# Tuning a three-helix minibinder against a thermonuclease family protein

The binder covers a surface made mostly of loops on a thermonuclease family protein from Desulfovibrionaceae. Hydrophobic and aromatic side chains lie there among charged ones, most of them basic. All structures and binding changes below are computed, not measured.

Target sequence: MDAVVMRIVDGDTIIVDIPDLPPVIGKNIGIRISGCDTPELHDKRPEMRTLAIQAKHFVTTLLQGRKIRLKNIKRGKYFRLIADVEVGESSLSTLLIDKGFARPYSGGKRNW

Starting binder, 63 residues: SVATMEEIMDLIVLILTTNSPLLKRRLRRKLMRKVREVMKKSPGFEEARERFGEEEEAEEAAQ

Predicted starting complex, target first:
Amino acid sequence: MDAVVMRIVDGDTIIVDIPDLPPVIGKNIGIRISGCDTPELHDKRPEMRTLAIQAKHFVTTLLQGRKIRLKNIKRGKYFRLIADVEVGESSLSTLLIDKGFARPYSGGKRNW
Amino acid sequence: SVATMEEIMDLIVLILTTNSPLLKRRLRRKLMRKVREVMKKSPGFEEARERFGEEEEAEEAAQ
């Protein structure tokens, strides 16, 4: 599914437009990146806040203003979708984990 | 309502994951009917979506 990246919320959450949906529905949709977890921007630990900012910056550099491909789309919380995000031949979750910006995550407790 | 917003989310996922053009068109019509129902009860769909997200976040934080 094609989407256009409008904003980066943090390292594992982005806002997109999905043109295939009716306009009233398809704008400003939150996407939770499947399979990984990034530190929270508001973590009480300074080193985790720094890592969260770095993750957000990395995703911003890769995705801002670009077309992306969403795969394995699932219903998430807070009127968000959960999806795999592909940029070219790469998986965003794999890139984030390899860079040390994210940990593998499939649900449950978040351990940073 | 919360139930209607959840149904809308389920329809969105079905539309985005369905390969049948005919089924997609039927699901889009059903989706828009539900959206119109929400818009009759609130100033607009975007406001209803924001309220739903806020309510769900508040319920999660209260646990």
């Amino acid at each position: 599914m094609d989407a256009v990246v409008m904003r980066i919320v943090d390292g594992d959450t982005i806002i997109v437009d999905i043109p295939d949906l009716p306009p009233v529905i398809g704008k400003n949709i939150g996407i939770r990146i499947s399979g990984c977890d990034t530190p929270e921007l508001h973590d009480k630990r300074p080193e985790m806040r720094t890592l969260a900012i770095q993750a957000k910056h990395f995703v911003t550099t890769l995705l801002q203003g670009r077309k992306i491909r969403l795969k394995n789309i699932k219903r998430g919380k807070y009127f968000r979708l959960i999806a795999d995000v592909e940029v070219g031949e790469s998986s965003l979750s794999t890139l984030l984990i390899d860079k040390g910006f994210a940990r593998p995550y499939s649900g449950g407790k978040r351990n940073w | 309502s919360v139930a209607t917003m959840e149904e809308i989310m389920d329809l969105i996922v079905l539309i985005l994951t369905t390969n049948s053009p005919l089924l997609k068109r039927r699901l889009r019509r059903k989706l828009m009917r539900k959206v119109r129902e929400v818009m009759k009860k609130s100033p607009g769909f975007e406001e209803a979506r924001e309220r739903f997200g806020e309510e769900e976040e508040a319920e999660e934080a209260a646990q």

Each mutant is built from the working design, the best binder so far, and compared with it. Mutations are always in the binder, and target residues are identified as such.

## 1. I8K and E57I

After I8K and E57I, predicted affinity is far lower, and no reliable bound structure emerges. In the working design, I8 on helix 1 rests against target F79, and E57 on helix 3 against target Y78. Putting a charged lysine against a phenyl ring is a plausible cause, though the two mutations cannot be separated.

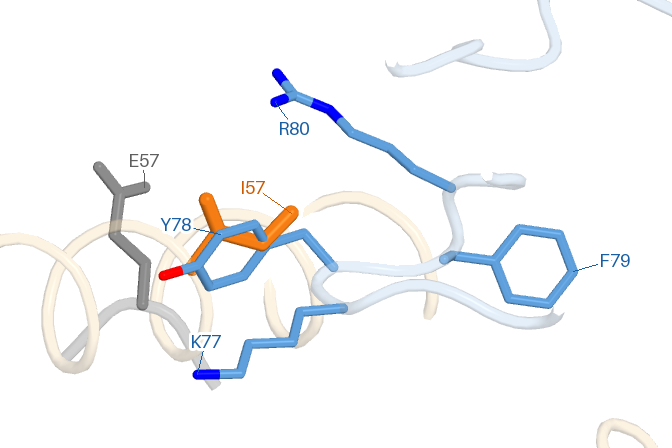
E57I, laid onto the earlier design's pose near target Y78 and F79, with the old side chain gray, the new one orange and target residues blue. In every panel, a dashed line is a polar contact in that particular model; a bond that most other predictions lack is treated as absent in the text.

## 2. G53D

With G53D, predicted binding is better than that of the working design. The helix 3 glycine only grazes target Y78, whereas aspartate packs against it and hydrogen bonds to the backbone of target F79. Binder F52 also reaches that tyrosine. The new side chain probably helps by anchoring the loop's main chain. G53D is carried forward.

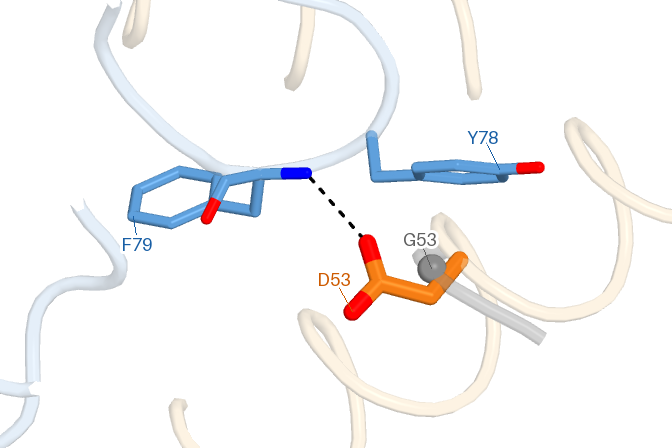
G53D beside target Y78 and F79.

## 3. R28A and R49K

The binder bearing R28A and R49K is predicted to stick about as well as the working design. On helix 2, alanine gives up R28's salt bridge and backbone hydrogen bond to target D20, and binder K24 loses its bridge too. On helix 3, K49 keeps the arginine's contacts with target F79 and the N28 backbone but loses the K27 backbone, while binder E46 picks up target N28. Losses and gains may cancel. Neither mutation is kept.

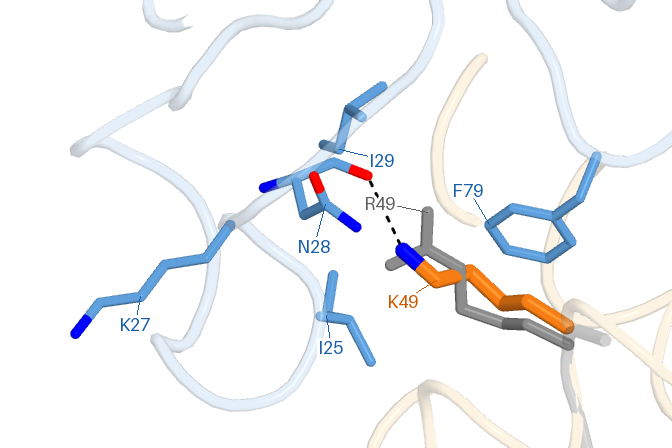
R49K near target K27, N28 and F79.

## 4. K24N and E56Y

K24N with E56Y leaves predicted affinity about level. Asparagine on helix 2 drops the salt bridge to target D20. Tyrosine on helix 3 trades a hydrogen bond with the target's Y78 backbone for packing on both K77 and Y78. Neither lost polar contact appears essential, and the working design stands.

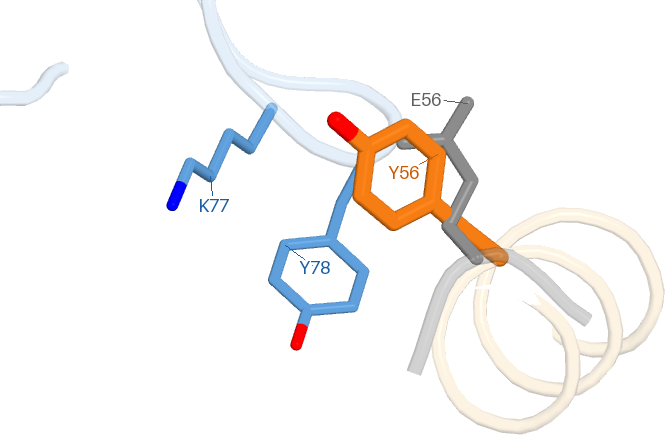
E56Y beside target K77 and Y78.

## 5. V35F and E60F

After V35F and E60F, computed affinity falls sharply. F35 on helix 2 touches target V24 and I25, just as valine does. On helix 3, however, F60 cannot make glutamate's salt bridge to target K77 or its hydrogen bond to target Y78. Binder I12 also loses target F79. The missing carboxylate, crowding by the larger ring at 35, or both could be responsible.

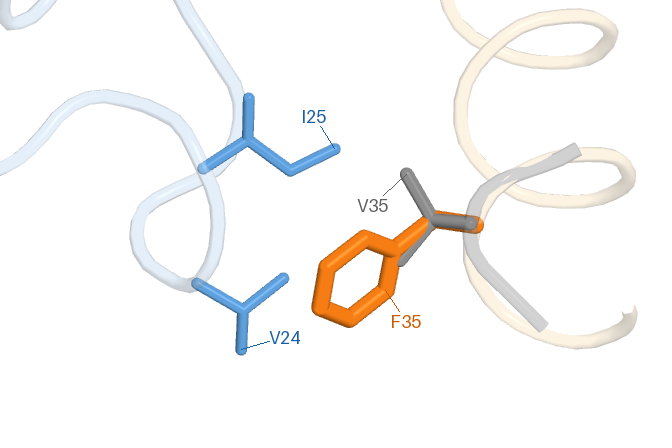
V35F against target V24 and I25.

## 6. M9Y and E46K

Predicted binding with M9Y and E46K is much worse than that of the working design. M9 on helix 1 lies against target R75, F79, R80 and L81. Tyrosine loses R80 and adds a hydrogen bond to the F79 backbone, but binder I8 and I12 both lose their packing on that phenylalanine. The bulky ring may displace its neighbors. Position 46 on helix 3 has no lasting contact before or after, though its charge reversal could still matter.

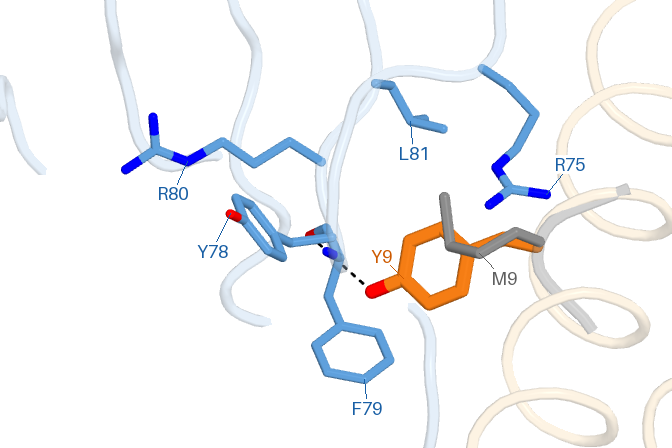
M9Y among target R75, F79, R80 and L81.

## 7. L16I

The binder bearing L16I is predicted to stick less well than the working design. Leucine on helix 1 fits among target M1, I18, L21 and I73, while isoleucine keeps only M1 and I73. The two are equally large, so shape is the likely explanation: branching nearer the backbone seems to leave part of this hydrophobic pocket unfilled.

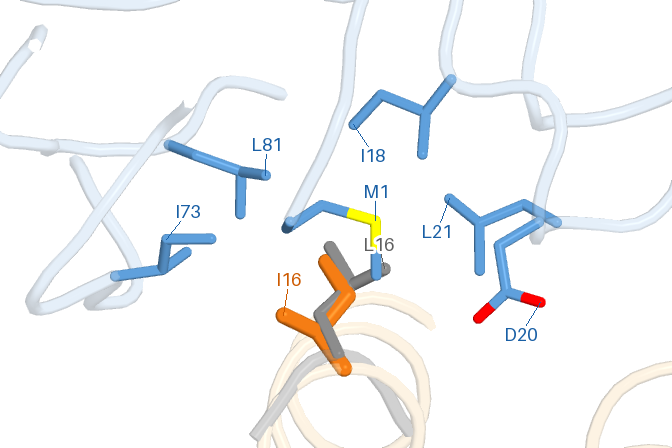
L16I among target M1, I18, L21 and I73.

## 8. I15A and E60D

I15A with E60D gives no clear change in predicted affinity. Alanine on helix 1 loses contact with target L21, apparently at little cost. D60 preserves the salt bridge to target K77 and the hydrogen bond to target Y78, suggesting that the acid matters more than its length. The mutant is set aside.

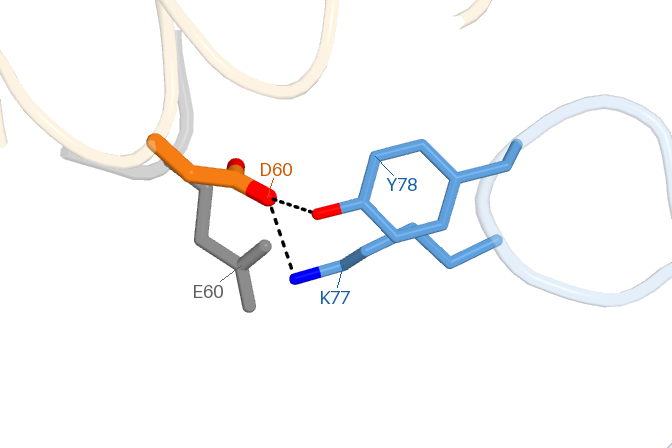
E60D beside target K77 and Y78.

## 9. M9L and E57A

After M9L and E57A, predicted affinity is higher. Leucine keeps methionine's packing on target R75 and F79 but loses R80 and L81. Position 57 now only brushes target Y78, with either side chain. The contacts do not explain the gain, although both new residues suit helices well. Both mutations join the working design.

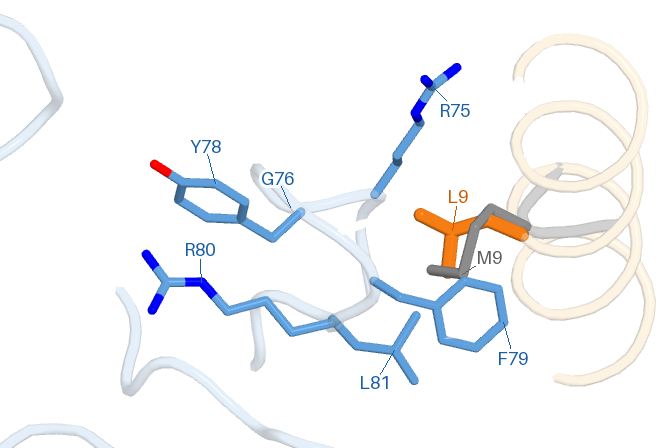
M9L near target R75, F79, R80 and L81.

## 10. F52Y

With F52Y, predicted binding is on par with that of the working design. Either ring packs from helix 3 against target Y78 and F79, and the added hydroxyl finds no partner here. Phenylalanine stays.

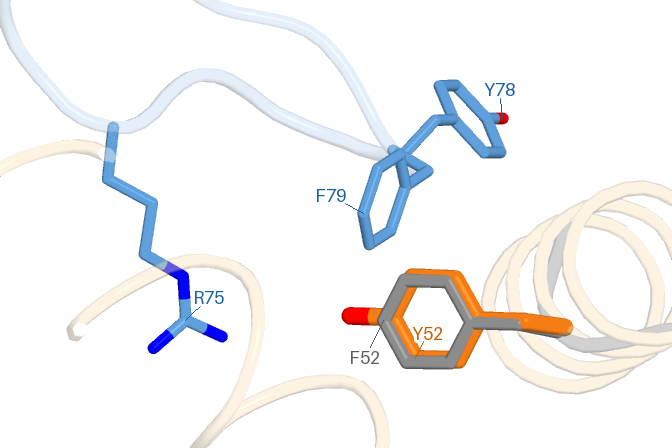
F52Y against target Y78 and F79.

## 11. L31M

The binder bearing L31M is expected to stick about as well as the working design. Methionine on helix 2 retains leucine's contact with target I25 and adds P22, while binder I12 loses target L21. This looks like an even exchange of hydrophobic packing, and leucine stays.

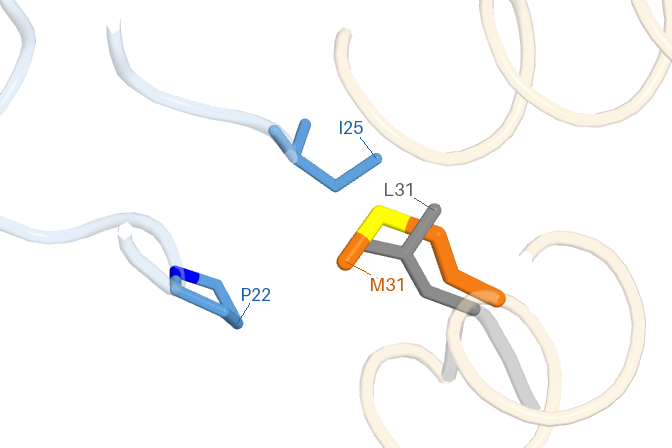
L31M beside target P22 and I25.

## 12. I15G and M39R

I15G with M39R brings a predicted loss of affinity. Glycine removes what is by now a faint contact with target L21, and binder I12 loses target L81. On helix 2, R39 packs on target V24, which methionine hardly reaches. Since alanine is tolerated at 15, glycine may be loosening helix 1, but the arginine could also contribute.

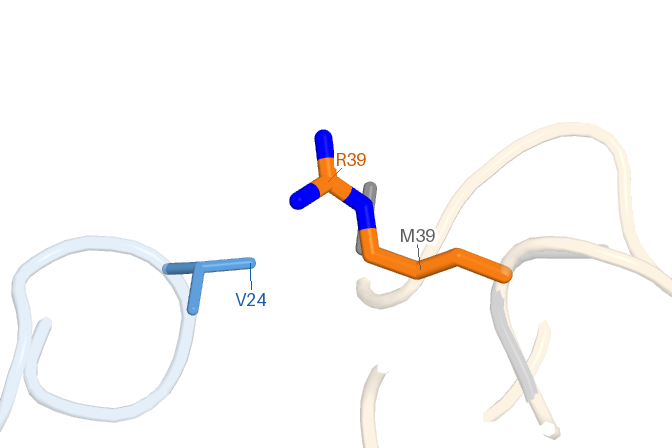
M39R beside target V24.

## 13. L16R and K24H

After L16R and K24H, predicted affinity is far lower, with no dependable placement on the target. The mutations replace the leucine in the hydrophobic pocket and a lysine paired with target D20. Asparagine is tolerated at 24, whereas even isoleucine is costly at 16, so burying arginine's charge is the likelier problem.

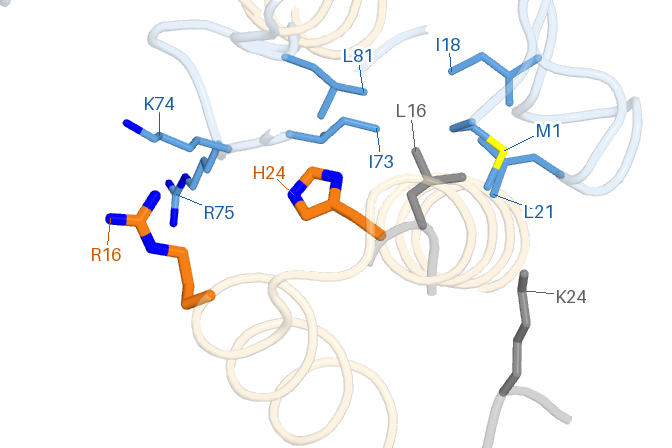
L16R and K24H, laid onto the earlier design's pose near target M1, I18, L21 and I73.

## 14. R28Y and R49H

Predicted binding with R28Y and R49H is much worse than that of the working design, and the complex cannot be modelled with confidence. The original arginines hold target D20 and the target's K27 and N28 backbone, respectively. Alanine at 28 with lysine at 49 is tolerated, so the arginines themselves seem dispensable. Rigid rings may fit poorly at one or both sites.

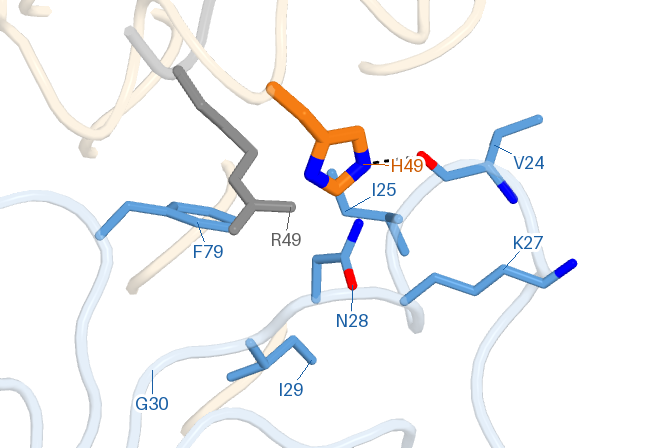
R49H near target K27, N28 and F79.

## 15. R49K and E56K

The binder bearing R49K and E56K is predicted to stick better than the working design. As in mutant 3, K49 gives up the target's K27 backbone but keeps N28 and F79, and binder E46 gains a hydrogen bond to target N28. K56 still packs on target Y78 but loses the backbone hydrogen bond. The E46 contact may help, this time with the bridges to target D20 intact, but neither mutation can be credited alone. Both are carried forward.

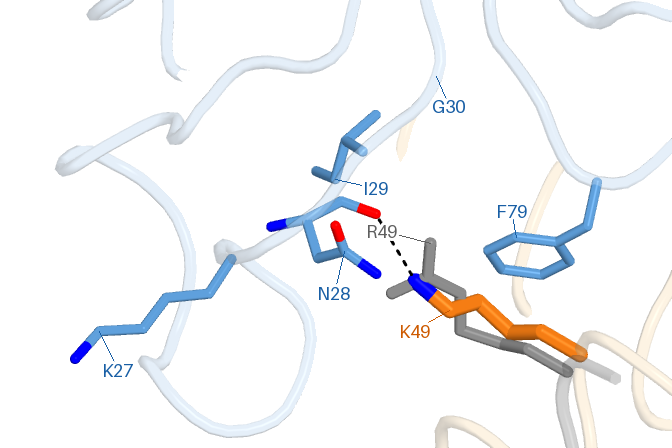
R49K near target K27, N28 and F79.

## 16. E6D and F52Y

E6D with F52Y yields roughly equal predicted affinity. On helix 1, D6 replaces packing on target R75 with a salt bridge and a backbone hydrogen bond. Y52 keeps its aromatic packing and now hydrogen bonds to target R75 and the K77 backbone. These bonds may merely repay the cost of shedding water. Neither mutation is kept.

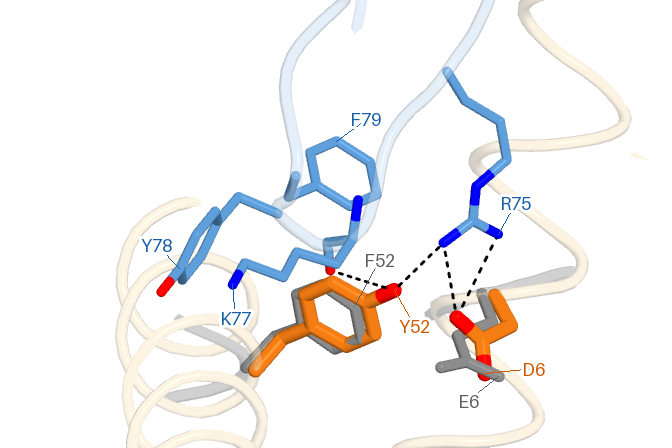
F52Y and E6D near target R75, K77, Y78 and F79.

## 17. M32Y and F52M

After M32Y and F52M, computed affinity drops steeply. Tyrosine on helix 2 loses methionine's packing on target P22 and V24. M52 still touches target Y78 and F79, though without a ring, and binder E60 loses its salt bridge to target K77. Either mutation could account for the drop, and the working design stands.

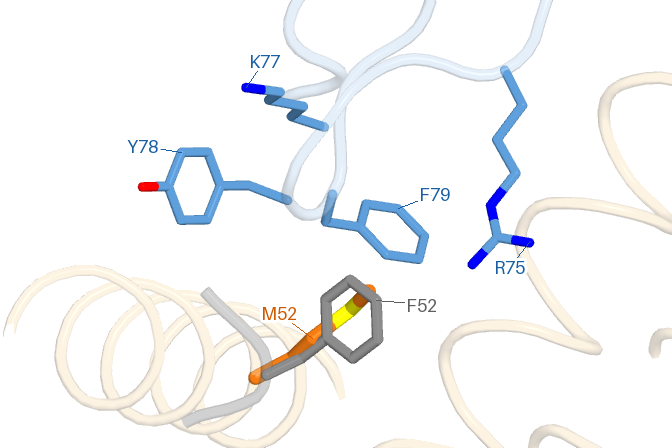
F52M beside target K77, Y78 and F79.

## What this target wants from a binder

The best design is mutant 15, carrying M9L, R49K, G53D, E56K and E57A. It is confidently modelled and predicted to bind far better than the starting binder.

Final sequence: SVATMEEILDLIVLILTTNSPLLKRRLRRKLMRKVREVMKKSPGFEEAKERFDEEKAAEEAAQ

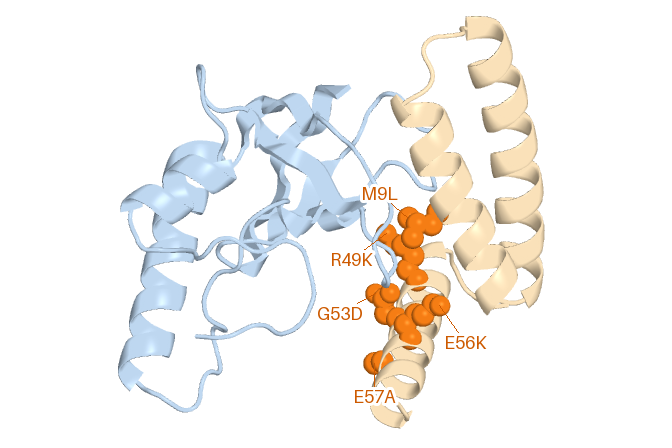
The final complex, with the target pale blue, the binder pale orange and the changed side chains as orange spheres.

The predictions favor hydrophobic packing around target F79, supplied by binder M5, I8, L9, I12, F45 and F52, with either phenylalanine or tyrosine at 52. They favor leucine at 16 for the target's M1, I18, L21 and I73 pocket. Binder L31, M32 and V35 cover target P22, V24 and I25, and methionine also serves at 31.

Among polar residues, the best-supported choice is aspartate at 53, bonding to the target's F79 backbone. An acid at 60 suits target K77 and Y78, and lysines at 49 and 56 are favored together. Individual salt bridges to target D20 appear more negotiable.

The predictions disfavor isoleucine at 16. With less certainty, because these mutations come in pairs, they also disfavor positive charge at 8 or 16, glycine at 15, methionine at 52, and new rings at 9, 28, 32, 35, 49 or 60.